Reading a Nanobody Interface: Mutations Against a DUF3617 Family Protein

The target is a DUF3617 family protein from Pseudocitrobacter faecalis; the sequence used may be one domain of it. The binder is a nanobody, a single antibody domain that reaches its target mainly through three loops, CDR1, CDR2 and CDR3. Every structure and every binding effect described here is a computer prediction, not a laboratory result, and whether any of these designs really binds is unknown. Residues are numbered sequentially along each chain, not by an antibody scheme.

Target sequence: MKRVKLAAIFAFTLAGSHSAMALDIQPGEWVRESTGKTTHVCYTEKMVAHLKKISPGNETTKEGCTNKYTKNTDTLLVNETICYKQDTKMHSVVEEKKISDTELRMNIKMDLESGGKKASFNTETVEKFVGKECSEASKGKAQK
Starting design: EVQLVESGGGLVQAGGSLRLSCVASGIFPLLPGMAWYRQPPGNERDWVATISPKLINYADSVKGRFTVSRDNAKNTLYLQMNSLEPEDTATYYCWDYLAVIWGQGTLVTVSS

Predicted starting complex, target first:
């Protein structure tokens, strides 16, 4: 007399497990150096934790613009934005690259057309770690 | 996440001047492509000015009267508005092309 109830044990596959990796920024105060000027920024633990929630390939379209992250690894975050907005067309790629625990490099490539005028630029900014405690200046307040 | 906060709006008589500010904050603040828009009462948002490192452009209606500028050290975008007219009455918004976000707006009222 046959009837064995096979409970179908679905093996938990890790198929579809994305790397939980995200750009690994040390939280704290960083200094951004570009074109002879410096800016202090504060990367809080909350901001850094949010990077882990970014899934590459997900696209958001609103206001005539499309934004998506195309990469998010422990050393590289890449964002692409394309806008068609009234008389302005804009295409940008922003790369944030971890060089070390204390050095990041941001590269911005941008093409912009407005009122028949066109401009393109490519810039690189070096960011260096200062310390775990953010100063008042780094918290988004203007520095005099 | 980027946040934009406008300020400097208010009531001014025709012929007067105001300076609006837009402060950017959050991770990677003050991206290189920004704009000012305005929404007159009962109307759609209209483009006012666009600024990037290598391009500044104005709507014809404000050319010569308005000047857009930026202070990267303060993560701040400015709109200097001179020779104001009643037709300039609107809520003024800053816009970030990279982050695809608006500020909350600041109201400018120009009385005759």

The modelled nanobody lies mostly against the target's β-strands. In CDR1, I27 meets the target's Y43, M47 and L51, while P32 rests on I108, M110 and F121. In CDR2, L55 covers L112 and the stretch from S114 to A119, and N57 hydrogen-bonds to S114. In CDR3, Y97 lies over C83, K85, T88 and M90 and hydrogen-bonds to T88, V100 sits against K62 and C65, and W95 and the framework's W102 both meet E63 and K85. This design is the first reference. Each new design mutates the current reference and replaces it only if predicted to be better.

1. Design 1 carries T50I + L55E, both in CDR2. The predicted effect is strongly negative, and the reference stays. In the reference, T50 touches the target's L112, and L55 covers L112, S114, K117, K118 and A119. With the mutations, the model finds no dependable placement for either residue. The lysines might seem to invite an acid, but E55 probably pays for putting a charge where a greasy side chain had met L112. T50I is not tested separately.

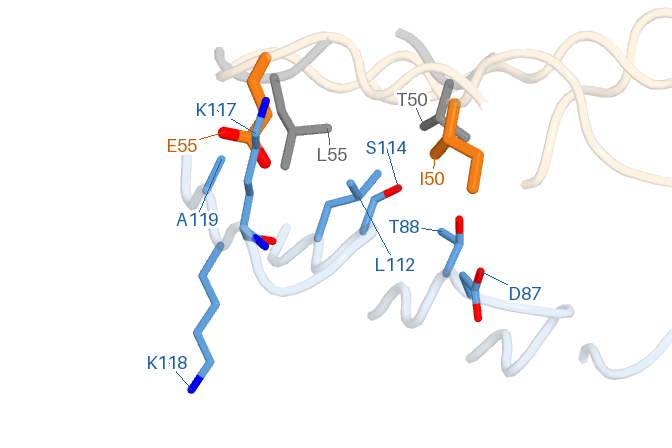
T50I and L55E laid onto the earlier pose, near the target's L112, S114, K117 and K118, with old side chains gray, new ones orange and target residues blue. The close-ups each come from a single predicted structure, whose polar contacts are dashed; the discussion ignores those that don't recur across predictions.

2. Design 2 combines G26W in CDR1 with Y97N in CDR3. Together they are predicted to be severely damaging, so the reference is kept. G26 only grazes the target's M47, whereas Y97 lies on C83, K85, T88 and M90 and hydrogen-bonds to T88. Neither new residue has a reliable modelled position. N97 is polar but has no aromatic ring, a likely loss at this spot, though the bulky W26 may share the blame.

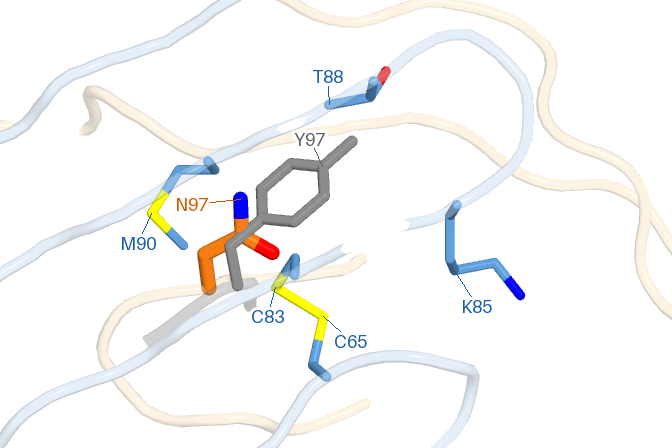
Y97N beside the target's C83, K85, T88 and M90.

3. Design 3 pairs P53F in CDR2 with V100Y in CDR3. The pair is predicted to be tolerated, with affinity about unchanged, and the reference is retained. F53 still rests on the target's F121, as P53 does. Y100 keeps C65 but trades K62, including a backbone hydrogen bond, for N67 and T81. The binder also shifts, and I27 loses Y43 and M47. Gains and losses may roughly cancel.

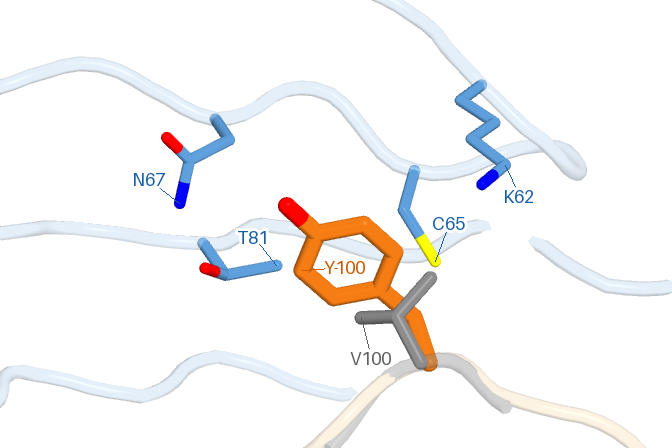
V100Y, with the old binder laid onto the new pose, near the target's K62, C65, N67 and T81.

4. Design 4 introduces L30N in CDR1 and I56V in CDR2. It is expected to enhance affinity, and it becomes the new reference, so N30 and V56 are carried forward. L30 has no steady partner; N30 lightly touches the target's S34 and T35, where a polar side chain plausibly fits better than a greasy one. V56 gains a backbone hydrogen bond to K117. The binder shifts too, moving I27 from Y43 and M47 to R32 and V41, so the benefit cannot be assigned to one mutation.

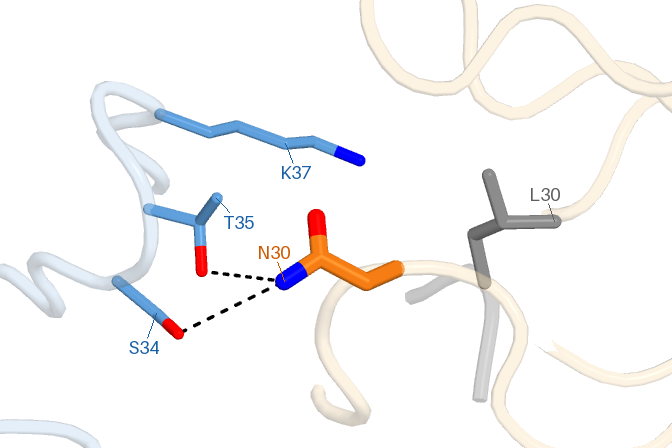
L30N, with the old binder laid onto the new pose, near the target's S34, T35 and K37.

5. Design 5 places two charges, G33E in CDR1 and Y97R in CDR3. The predicted effect is strongly negative; the reference does not change. G33 lies close to the target's M110 and L112. Y97 now rests on K85, T88 and M90 and hydrogen-bonds to D87 and T88. Both replacements lack a dependable pose. One likely problem is R97, which brings a positive charge towards K85, although E33 could be equally harmful.

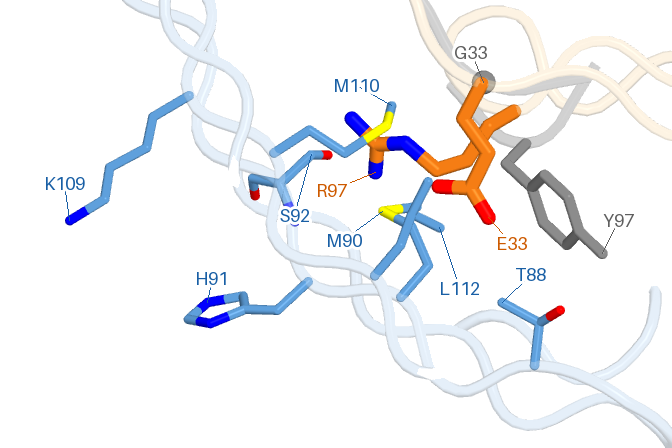
G33E and Y97R laid onto the earlier pose, near the target's T88, M90, M110 and L112.

6. Design 6 changes P53D in CDR2 and Y97L in CDR3. This combination is expected to reduce affinity greatly, and the reference holds. D53 barely reaches the target's F121, which P53 had covered. L97 leaves K85, T88 and M90, along with both hydrogen bonds, and meets only L112. A new salt bridge between the binder's R45 and the target's E63 does not rescue the prediction. Leucine is greasy but not aromatic, which may be why it does not replace Y97.

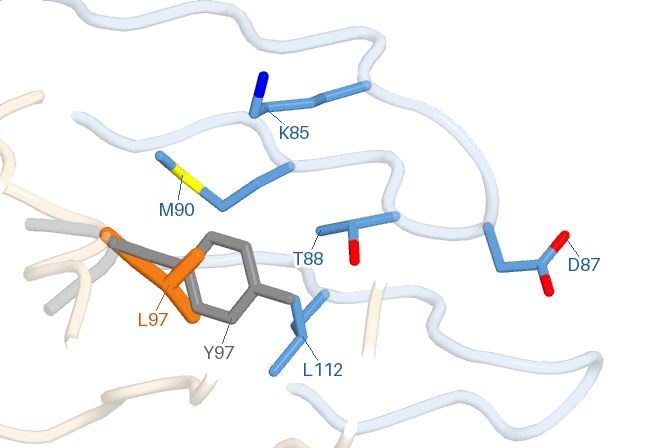
Y97L near the target's K85, D87, T88, M90 and L112.

7. Design 7 joins P32E in CDR1 to Y97S in CDR3. The model predicts a severely damaging effect, leaving the reference in place. P32 sits on the target's M110 and F121, and Y97 keeps the contacts described above. Neither E32 nor S97 is placed reliably. A charge facing two greasy residues is a plausible handicap, but S97 also removes the aromatic ring, and the two effects cannot be separated.

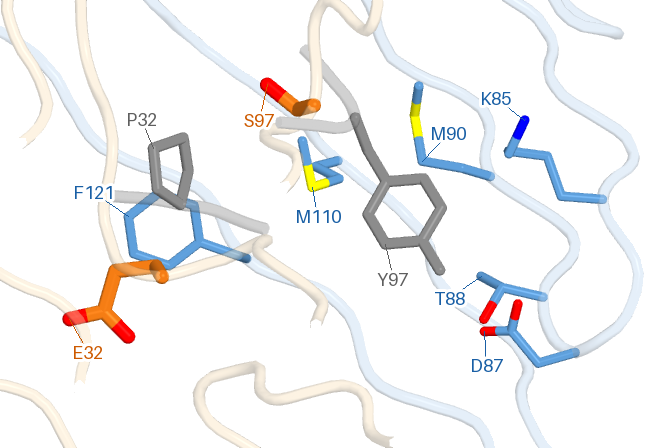
P32E and Y97S laid onto the earlier pose, near the target's K85, T88, M110 and F121.

8. Design 8 trims two side chains, with N30G in CDR1 and V100A in CDR3. Its predicted effect is negative, though not drastic, and the reference remains. G30 loses the light touch on the target's S34 and T35. A100 still meets K62 and C65 and even adds a backbone hydrogen bond to K62. CDR1 shifts as well, returning I27 to Y43. These contacts do not clearly explain the loss.

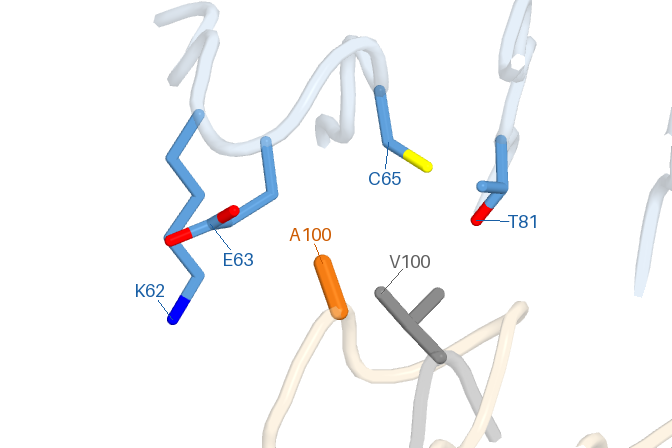
V100A near the target's K62, E63, C65 and T81.

9. Design 9 brings N30H in CDR1 and Y97W in CDR3. Affinity is expected to fall, and the reference is unchanged. H30 still grazes the target's S34 but no longer T35. W97 keeps K85, T88 and M90 and adds C83 and L112, while the hydrogen bonds to D87 and T88 disappear. T50 also loses a hydrogen bond to T88. Since W97 gains contacts as well as losing some, the cause remains open.

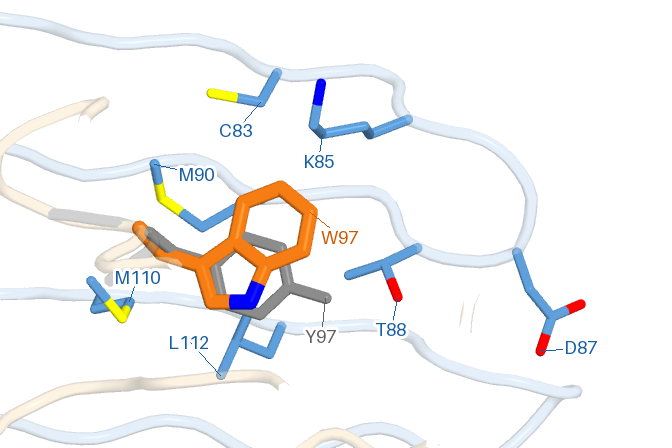
Y97W near the target's C83, K85, D87, T88 and L112.

10. Design 10 makes two conservative swaps in CDR1, I27L + F28Y. They are predicted to be tolerated, with no real change, so the reference stays. L27 keeps the backbone hydrogen bond to the target's R32 but gives up V41. Y28, like F28, only brushes R32. Each swap preserves the general size and character of its side chain, which probably explains the neutral result.

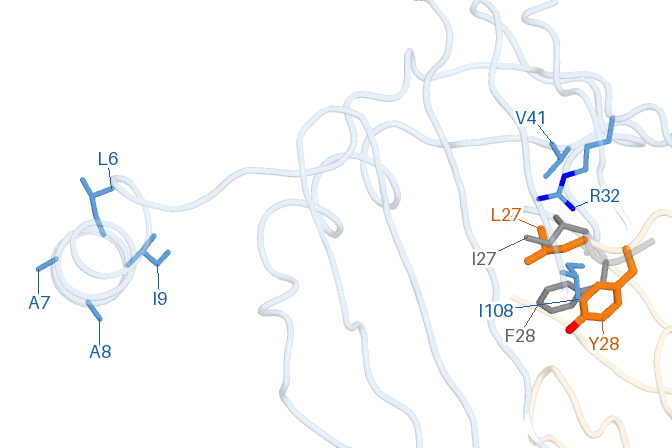
I27L and F28Y near the target's R32, V41 and I108.

11. Design 11 contains K54S in CDR2 and Y97F in CDR3. The predicted effect is neutral, and the reference is not replaced. S54 touches the target's A119 and S120 as lightly as K54 did. F97 loses the hydrogen bonds to D87 and T88 but keeps K85, T88 and M90 and adds C83 and L112. This suggests that the aromatic ring matters more here than tyrosine's hydroxyl.

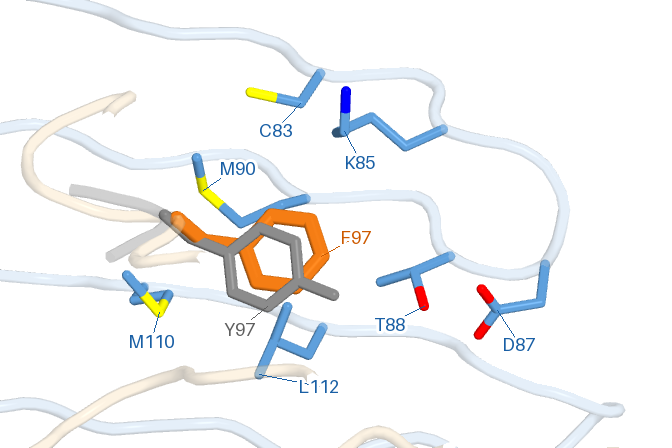
Y97F near the target's C83, K85, D87, T88 and M90.

12. Design 12 enlarges two positions, with G33M in CDR1 and V100F in CDR3. The pair is predicted to be highly damaging; the reference stands. Both residues gain contacts: M33 meets the target's M90, M110 and L112, and F100 spreads over T60, K62, C65, T66, N67 and T81. Yet the binder shifts, and the backbone hydrogen bonds from R45 and W47 to Q86 are lost. The added bulk may disturb the fit, though which residue is responsible is unclear.

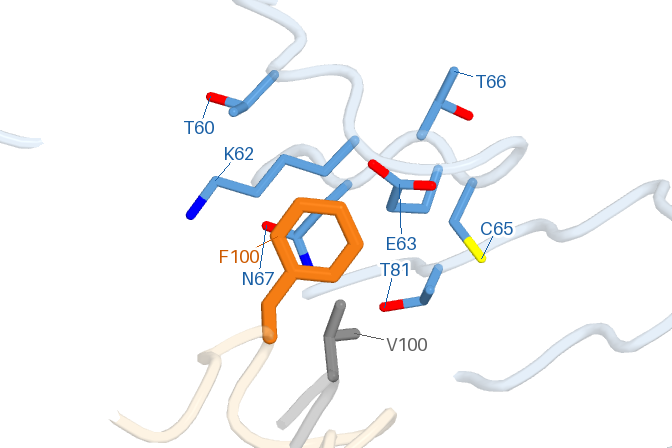
V100F near the target's T60, K62, C65, N67 and T81.

13. Design 13 applies F28N in CDR1 and Y97V in CDR3. A large drop in affinity is predicted, and the reference survives. F28 only brushes the target's R32, while Y97 holds K85, T88 and M90 and hydrogen-bonds to D87 and T88. No dependable pose emerges for either replacement. V97 is greasy but lacks an aromatic ring, a likely weakness, while the share due to N28 is unknown.

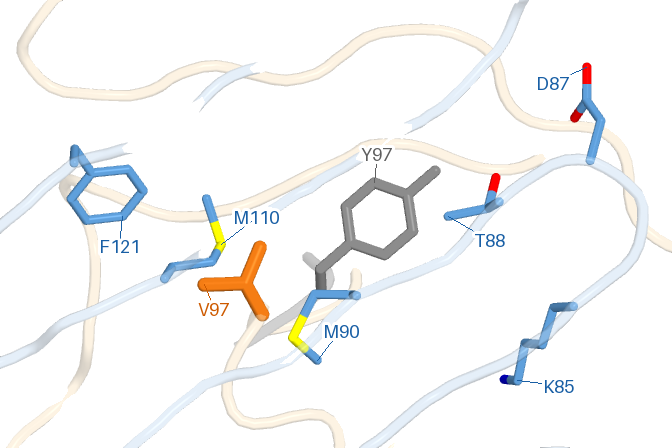
Y97V near the target's K85, D87, T88 and M90.

14. Design 14 unites P32V in CDR1 with Y97W in CDR3. The combination is predicted to be advantageous and becomes the new reference, carrying V32 and W97 forward. V32 trades the target's M110 for I108 and keeps F121, a greasy setting that plausibly suits valine. W97 meets C83, K85 and T88 but gives up M90 and both hydrogen bonds. The binder shifts, returning I27 to Y43 and M47 and bringing F28 onto L23. The same W97 appears in the weaker design 9, so its setting seems to matter.

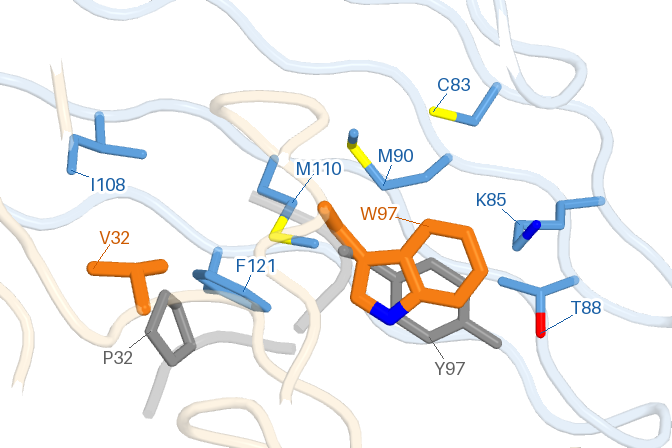
P32V and Y97W near the target's C83, K85, T88, I108 and F121.

15. Design 15 tests G33A in CDR1 and N57T in CDR2. It is expected to reduce affinity, and the reference is kept. A33 makes firmer contact with the target's M110, which G33 only grazes. T57 loses the hydrogen bond that N57's side chain makes to the backbone of S114, and meets K117 instead. That lost bond may contribute, but G33A cannot be excluded.

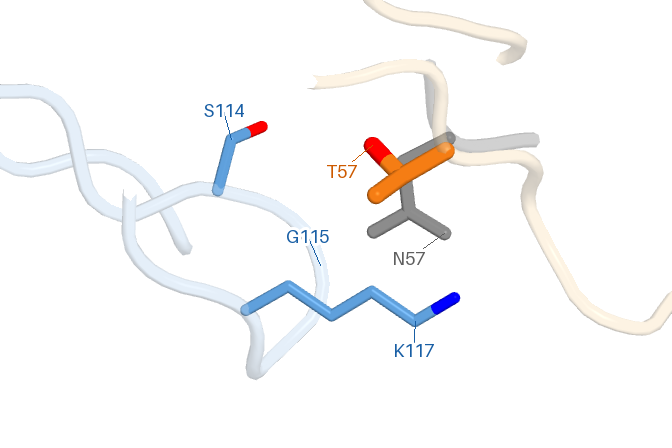
N57T near the target's S114, G115 and K117.

16. Design 16 sets P29A in CDR1 alongside N57T in CDR2. Predicted affinity is essentially level, and the reference carries on. A29 keeps the backbone hydrogen bond to the target's R32. This time T57 does hydrogen-bond to S114, and it also touches G115 and K117. Threonine is small and polar like asparagine, so it can plausibly fill this role when the pose allows.

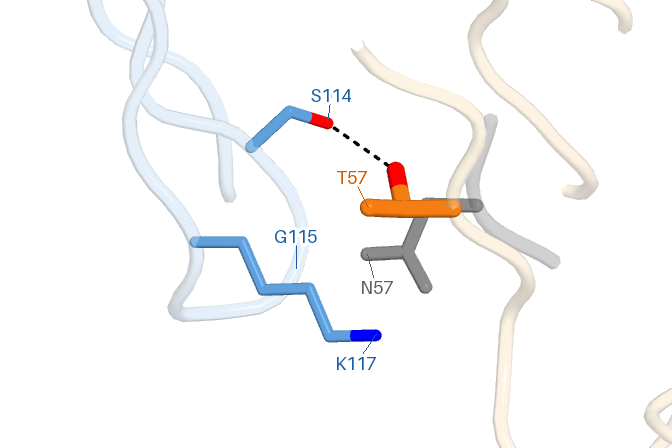
N57T near the target's S114, G115 and K117.

The best design overall is therefore design 14, which differs from the start by L30N, P32V, I56V and Y97W. It is predicted to bind far better than the starting design.

Final design: EVQLVESGGGLVQAGGSLRLSCVASGIFPNLVGMAWYRQPPGNERDWVATISPKLVNYADSVKGRFTVSRDNAKNTLYLQMNSLEPEDTATYYCWDWLAVIWGQGTLVTVSS

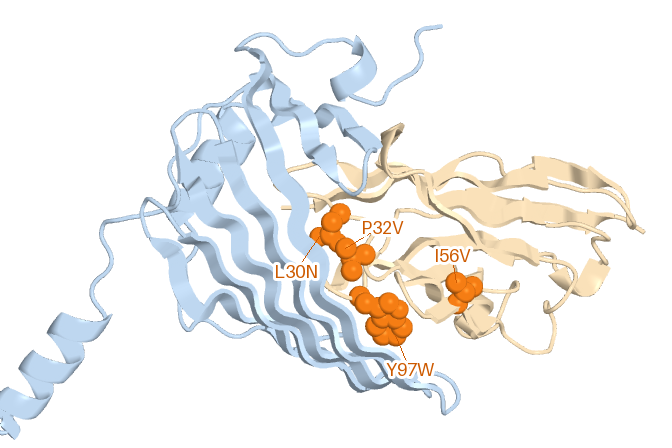
The whole final complex, with the target pale blue, the binder pale orange and the side chains that differ from the start shown as orange spheres.

What this target wants from a binder, as far as the predictions go, is above all an aromatic residue at position 97, over the target's C83, K85 and T88. Tyrosine, phenylalanine and tryptophan all appear in workable designs, whereas every design with N, R, L, S or V there is predicted to be far worse. Each of those carries a second mutation, but the pattern is consistent.

Around this anchor, the predictions favor greasy contacts. Position 32 faces I108 and F121 and suits valine; position 53 meets F121 and accepts proline or phenylalanine; leucine at 55 covers L112 and the lysines beside it. Acids at these three positions appear only in much weaker designs, always with a partner mutation. I27 and F28 tolerate similar greasy or aromatic replacements, while F28N occurs in a failing pair.

Polar side chains have narrower roles. Asparagine at 30 is favored over the glycine and histidine tried, and position 57 benefits from a side chain that can hydrogen-bond to S114. Position 33 is best left as glycine, since A, E and M all come with predicted losses. Valine at 100 remains the safest choice against K62 and C65: tyrosine is tolerated in one pairing, but alanine and phenylalanine appear in weaker designs. W95, L98 and W102 also hold modelled contacts but are never mutated, so keeping them is prudent rather than proven. The broadest caution is that extra contacts alone do not guarantee a better prediction.